The target was an ABC transporter permease from Pseudomonas.

Target sequence: MIKHFYLETPLHLLMKLKWGINRFNECVEINEPGQQFFPAVYYAFDCGVTAWSMVDWVWKYHNSEIVKRFGPKRNDFAEWVRQSSDHLRICYQLATSAKHRGVDNFADHGLRTGVEWLPEEPFSAGSTAGSPMVRHRYYFSMDDSGTKRQVGEVLEGAYLFWCQELRIPPIVE

Starting nanobody, numbered sequentially along the chain: QVQLVESGGALVQPGGSLRLSCAASGFKVRFNIMRWYRQAPGKEREWVAGMVRNDGDTSYEDSVKGRFTISRDDARNTVYLQMNSLKPEDTAVYYCNVDRIFEYWGQGTQVTVSS

Structure prediction before any mutation:
Amino acid sequence: MIKHFYLETPLHLLMKLKWGINRFNECVEINEPGQQFFPAVYYAFDCGVTAWSMVDWVWKYHNSEIVKRFGPKRNDFAEWVRQSSDHLRICYQLATSAKHRGVDNFADHGLRTGVEWLPEEPFSAGSTAGSPMVRHRYYFSMDDSGTKRQVGEVLEGAYLFWCQELRIPPIVE
Amino acid sequence: QVQLVESGGALVQPGGSLRLSCAASGFKVRFNIMRWYRQAPGKEREWVAGMVRNDGDTSYEDSVKGRFTISRDDARNTVYLQMNSLKPEDTAVYYCNVDRIFEYWGQGTQVTVSS
């Protein structure tokens, strides 16, 4: 009998999250315009939803410990997670938007997103004769109530939060 | 990584005062219940004082009420235990504690109250 496609524990979901973050990073680091934009968008949203979904998996798997510390209401634990990590709070906002068709929810929460296609580092020495190789990448950014953040940083921070809280060593690339 | 590092333990005479510090890293003390425990030689670790998250309401074990004060500096991410009117029975290793999903302890700091 196969349960949940072998995704049964918070560790399994956390491994999926890291796998997805690696795929996102690969998409934004490839210098082929247009080809990796939508896959990078797909991974960014999937990772955000996965990172927030960890709340429910952790709540269920560690329920007795969590209830002792935070009480019997899942929402109190979820609020503690949002208070404890700006990265998880942002992942919550992304997940809530996806569930509720929530463009208005983004604006109401003070979170704005943007994507730029920029030269990776237009080096002044690269302006010499001999044709510099300028690479481009997608920069997925956020304005979190006036704080500028990179999506890759947010996703990695959410991953590391769960590693810390679950006492799971982070995967080293 | 969650870490708690206690400091300020010393030898003092009865009636003296000490202030213990617990420097926290890897989490924000404001959003967590912070506690002090102590363990005297040959005895079980016992709760001394606690501070709830956010509002910072405090609670104390009966034998230290009015003598000990727990406080928190959110900007320095540090919890304190001010100990006044120290007695020989306050001699112990003092530990800082936080419960997240799992519990975390510092290494402890020795307080000795003797003539």

All structures and binding effects described here were predicted by computation, and none was measured in the laboratory.

## Variant 1: V52E+D99E+F102R

V52E+D99E+F102R was predicted to stabilize the complex and became the parent sequence. Binder position 52, in CDR2, made no lasting contact with either side chain. In CDR3, the longer E99 kept the salt bridge that D99 had formed with target R69. F102 had rested against target H62, L166 and R167, whereas R102 lay along E165 and R167, close to the latter's like charge.

Elsewhere, binder R53 gained a hydrogen bond to the target R69 backbone and contact with F70, and binder I101 reached target I66. Binder E103 and Y104 lost their interactions with R167. The CDR loops appeared to have settled differently on the target, but no single mutation could be credited.

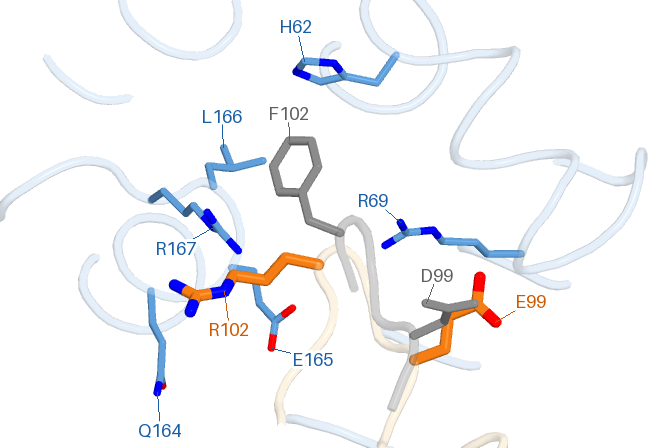
F102R and D99E are shown near target H62, R69, E165 and R167, with old side chains in gray, new ones in orange and target residues in blue. These views use one predicted model apiece and draw its polar contacts as dashes; the description keeps to bonds found in a majority of the models.

## Variant 2: I101W+R102Q

With I101W+R102Q, predicted binding was much weaker, and no reliable binding arrangement emerged. In the parent sequence, I101 nestled among target I66, F70, F77, W80, W162 and E165, while its backbone hydrogen-bonded to R69 and E165. Tryptophan may have been too large for this mostly hydrophobic pocket, although the loss of arginine at binder position 102 could also have contributed.

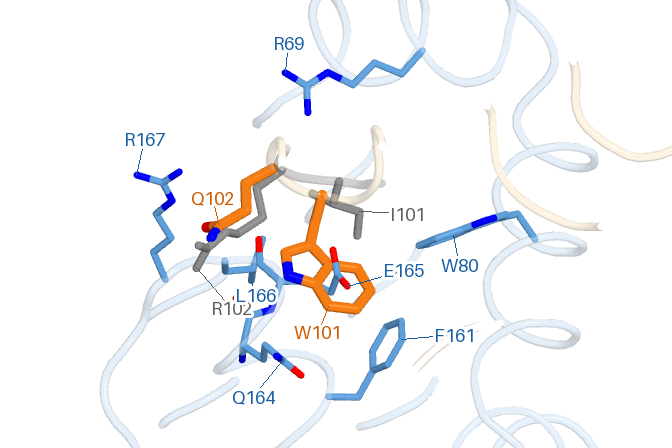
I101W and R102Q are overlaid on the parent's pose near target R69, W80, E165 and R167.

## Variant 3: E103D

The CDR3 mutation E103D was predicted to strengthen binding and was carried forward. Binder E103 had only grazed target R69 and R167, but D103 formed a salt bridge with R69. Since both side chains are acidic, the gain probably came from geometry, with the shorter one holding its carboxylate in a better place.

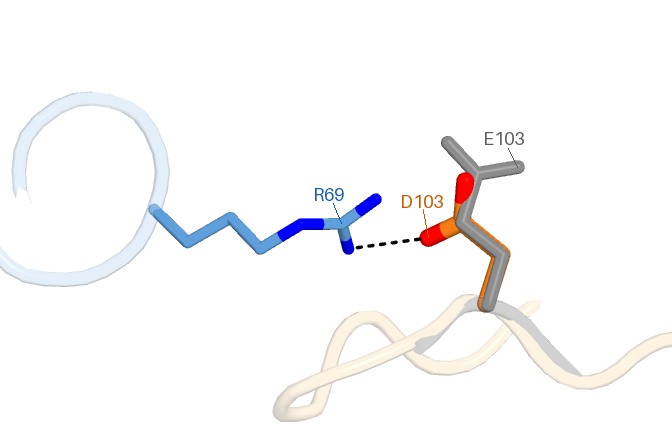
E103D is shown beside target R69.

## Variant 4: F31Y+R53Y

F31Y+R53Y ranked far lower than the parent sequence and gave no dependable model of the complex. Binder F31, in CDR1, had lain against target Q83 and hydrogen-bonded to W80 through its backbone. Binder R53, in CDR2, had engaged the target R69 backbone and F70. Adding a hydroxyl at position 31 was the milder chemical change, but this pair alone could not separate the two effects.

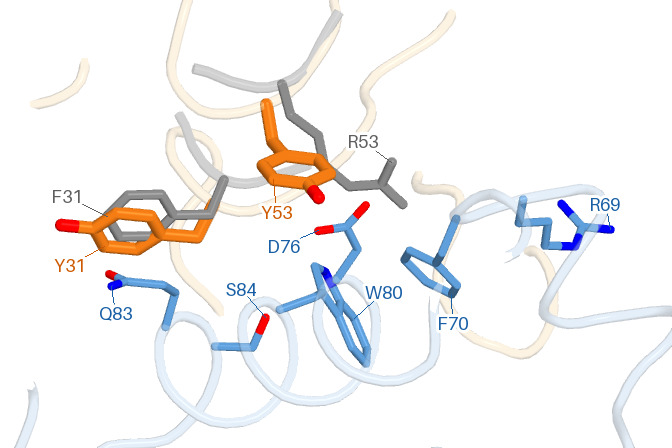
F31Y and R53Y are shown with target R69, F70, W80 and Q83.

## Variant 5: F31Y+R53Y+D57S

The combination F31Y+R53Y+D57S was predicted to destabilize the complex severely, again leaving its structure uncertain. Binder D57, in CDR2, had no persistent partner on the target. Removing its charge evidently did not compensate for the two tyrosines.

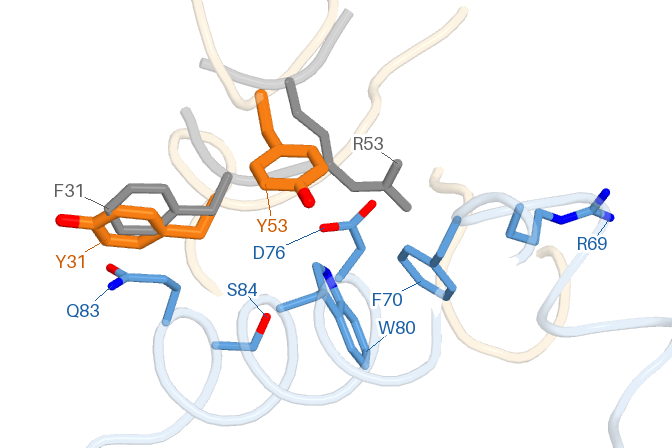
F31Y and R53Y from this variant are shown near target R69, F70, W80 and Q83.

## Variant 6: R53Y

R53Y alone was predicted to weaken binding greatly, and the nanobody could not be placed with confidence. This mutation was therefore sufficient to produce a loss like those of the two preceding variants. Arginine is long and flexible, and could donate a hydrogen bond to the target R69 backbone while lying against F70. A rigid tyrosine ring probably could not do both.

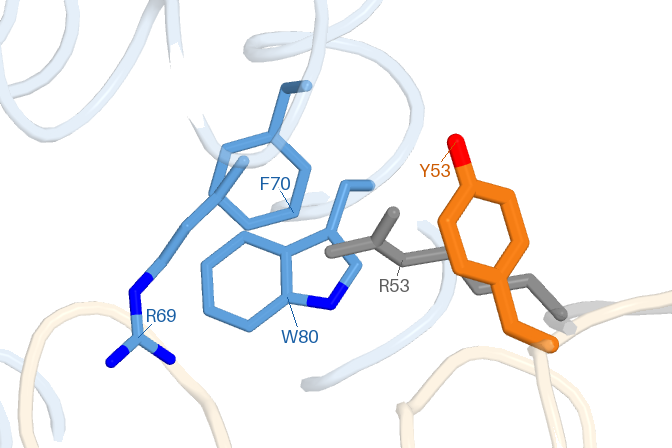
R53Y is shown with target R69, F70 and W80.

## Variant 7: N32Q

N32Q left predicted binding essentially unchanged, so the parent sequence was retained. In CDR1, N32 had hydrogen-bonded to target W80. The longer Q32 preserved that bond, leaned against W80 and reached S84 with another hydrogen bond. The added contacts brought no net benefit, perhaps because a more flexible side chain costs more to hold in place.

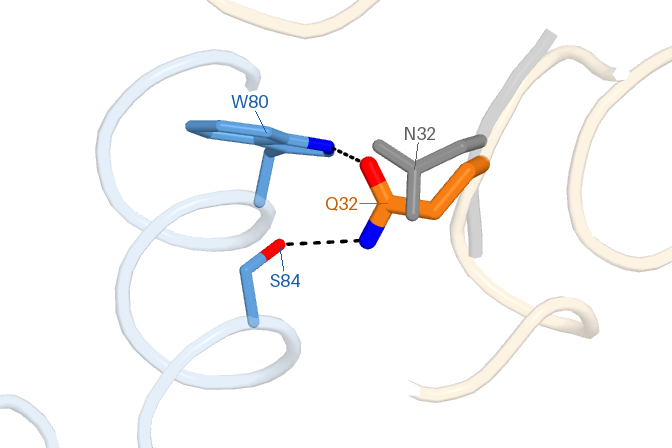
N32Q is shown beside target W80 and S84.

## Variant 8: I101T+R102K+Y104T

The CDR3 variant I101T+R102K+Y104T was predicted to bind far more weakly and had no well-defined position on the target. Threonine offered the hydrophobic pocket a smaller, more polar side chain than binder I101. It also lacked the reach of binder Y104, which had lain across target Q164 and E165 and hydrogen-bonded to both. Lysine kept the positive charge of binder R102 near target R167. The threonines were plausible causes, but none of the mutations was tested alone.

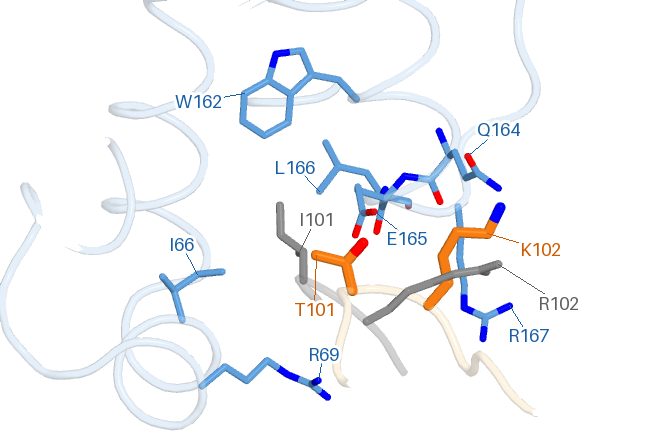
I101T and R102K are overlaid on the parent's pose near target I66, W162, E165 and R167.

## Variant 9: D103N

D103N ranked lower than the parent sequence. The salt bridge from binder D103 to target R69 disappeared, and N103 merely brushed R69 and R167. Asparagine is nearly the same size as aspartate but neutral. Together with E103D, this suggested that the position needed both a negative charge and a short side chain.

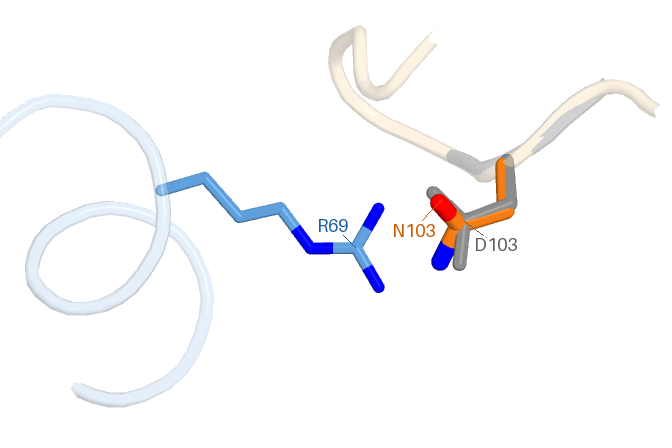
D103N is shown next to target R69.

## Variant 10: N32W+R53L+D103W

For N32W+R53L+D103W, predicted binding fell sharply, and no trustworthy complex was obtained. The mutations replaced the binder side chains that had supplied a hydrogen bond to target W80 (N32), a hydrogen bond to the R69 backbone (R53) and a salt bridge to R69 (D103). Hydrophobic bulk seemed a poor substitute for these polar interactions, although the share of each mutation was unknown.

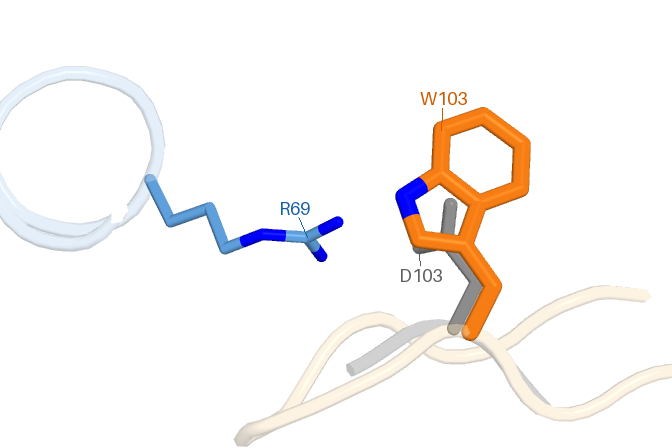
D103W is overlaid on the parent's pose beside target R69.

## Variant 11: F31Y+N32Q

F31Y+N32Q ranked about level with the parent sequence and was not adopted. Binder Y31 reproduced the contact of F31 with target Q83 and its backbone hydrogen bond to W80, while binder Q32 engaged W80 and S84 as it had alone. The extra hydroxyl thus appeared to be tolerated, further implicating R53Y in variants 4 and 5.

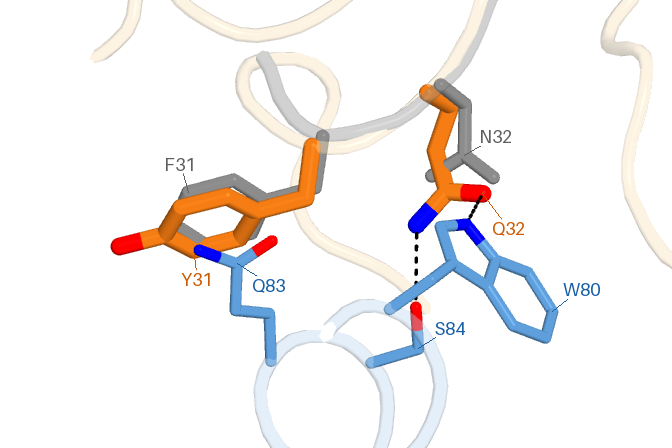
F31Y and N32Q are shown with target W80, Q83 and S84.

## Variant 12: N32Q+R53Y

N32Q+R53Y was predicted to destabilize the complex, though less severely than R53Y alone. Binder Y53 rested on target W80, giving up the arginine's interactions with the R69 backbone and F70. Binder Q32 touched W80 and hydrogen-bonded to S84, but the hydrogen bond from position 32 to W80 was gone. Binder I101 also lost its backbone hydrogen bond to R69 and its contact with F70. Q32 may have helped keep the nanobody in place, while the absence of R53 seemed to loosen CDR3 as well.

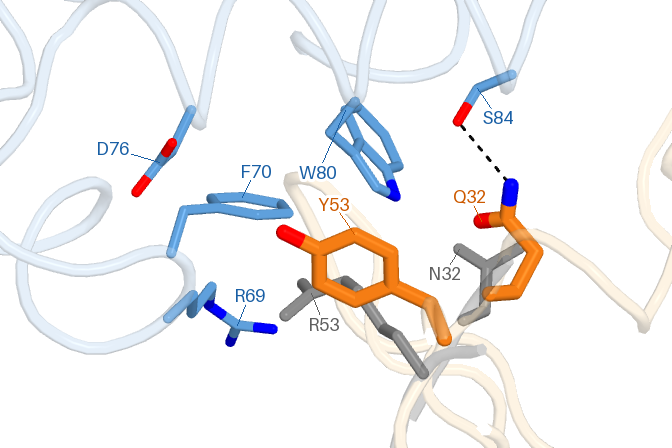
R53Y and N32Q are shown near target R69, F70, W80 and S84.

## Variant 13: D57S

D57S had no appreciable effect on predicted binding, and the parent sequence stayed the same. Neither aspartate nor serine at this CDR2 position made sustained contact with the target, consistent with a site outside the interface.

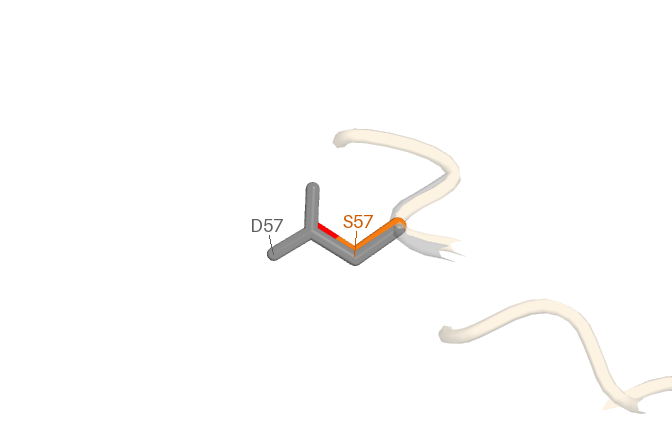
D57S is shown with no target residue close enough to be drawn.

## Variant 14: R53Y+D55S

Predicted binding was much weaker with R53Y+D55S, for which the mode of binding remained unresolved. Binder D55, in CDR2, had formed no stable interaction with the target. The result resembled that of R53Y alone, so the loss of the arginine's hold on target R69 and F70 was the simplest explanation.

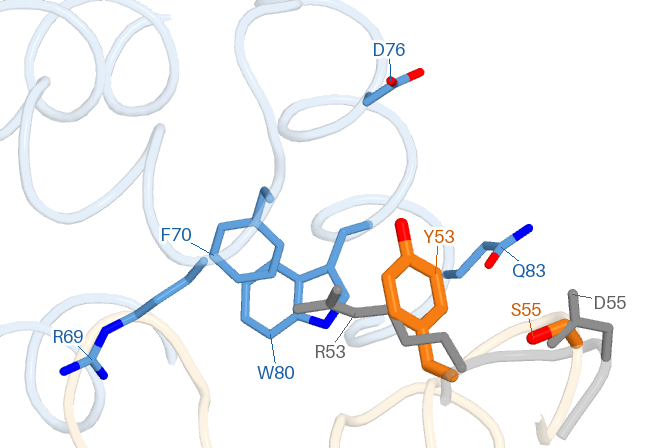
R53Y and D55S are shown near target R69, F70, D76 and W80.

## Variant 15: N32Q+I33T

The CDR1 variant N32Q+I33T was predicted to bind more tightly and became the new parent sequence. Binder Q32 again lay against target W80 and hydrogen-bonded to W80 and S84. Binder I33 had been in marginal contact with target R69, whereas T33 had no consistent partner, and binder I101 lost contact with target F70. Because N32Q alone was neutral, I33T appeared to make the difference, at least alongside Q32. The contacts did not explain why.

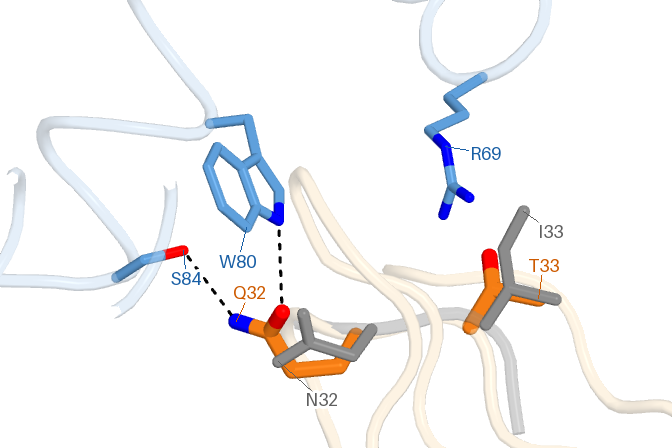
N32Q and I33T are shown with target R69, W80 and S84.

## Variant 16: E99Y

E99Y was predicted to weaken binding drastically and yielded no credible bound structure. Binder E99, in CDR3, had lain against target R69, although the earlier salt bridge was no longer evident in this parent sequence. Both aspartate and glutamate had been accommodated here, suggesting that tyrosine was too bulky or removed a useful negative charge near R69.

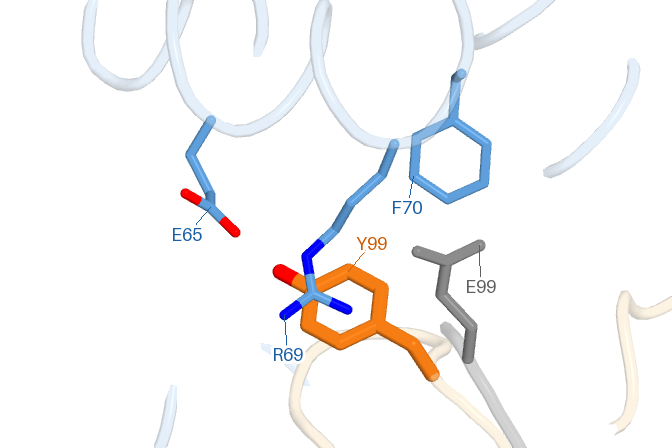
E99Y is overlaid on the parent's pose near target E65, R69 and F70.

## The final sequence and the target's preferences

The best design was variant 15, which carried N32Q+I33T+V52E+D99E+F102R+E103D relative to the starting nanobody. It ranked far higher than the start, and its interface was predicted with confidence.

Final sequence: QVQLVESGGALVQPGGSLRLSCAASGFKVRFQTMRWYRQAPGKEREWVAGMERNDGDTSYEDSVKGRFTISRDDARNTVYLQMNSLKPEDTAVYYCNVERIRDYWGQGTQVTVSS

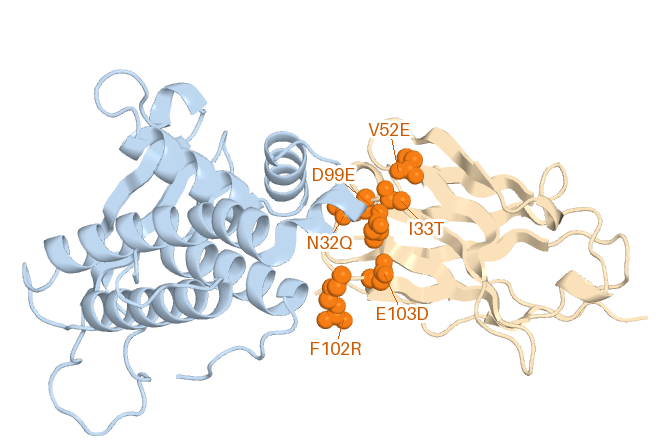
The whole final complex is shown with the target in pale blue, the binder in pale orange and the side chains that differ from the start as orange spheres.

The predictions favored a binder that engaged target R69, on a largely helical surface, in several ways. A short acidic side chain at binder position 103 formed a salt bridge with it, an acidic residue at 99 lay alongside it, and R53 and the backbones of R100 and I101 supplied hydrogen bonds. Binder I101 occupied the pocket formed by target I66, F77, W80 and W162. A medium-sized hydrophobic residue seemed appropriate there, although its replacements were tested only in combination.

Around this core, binder R100 formed a salt bridge with target E165, and binder R102 and Y104 covered Q164 and E165. In CDR1, the predictions accepted phenylalanine or tyrosine at position 31 against target Q83, and favored glutamine at 32, facing W80 and S84, when paired with threonine at 33. Position 57 tolerated serine.

The predictions argued most clearly against tyrosine at binder position 53 or 99 and against neutralizing or lengthening D103. Combinations that placed a much larger or more polar residue at 101 also fared poorly. Overall, the models favored a closely fitting hydrophobic side chain in the pocket, surrounded by well-placed charges and hydrogen bonds.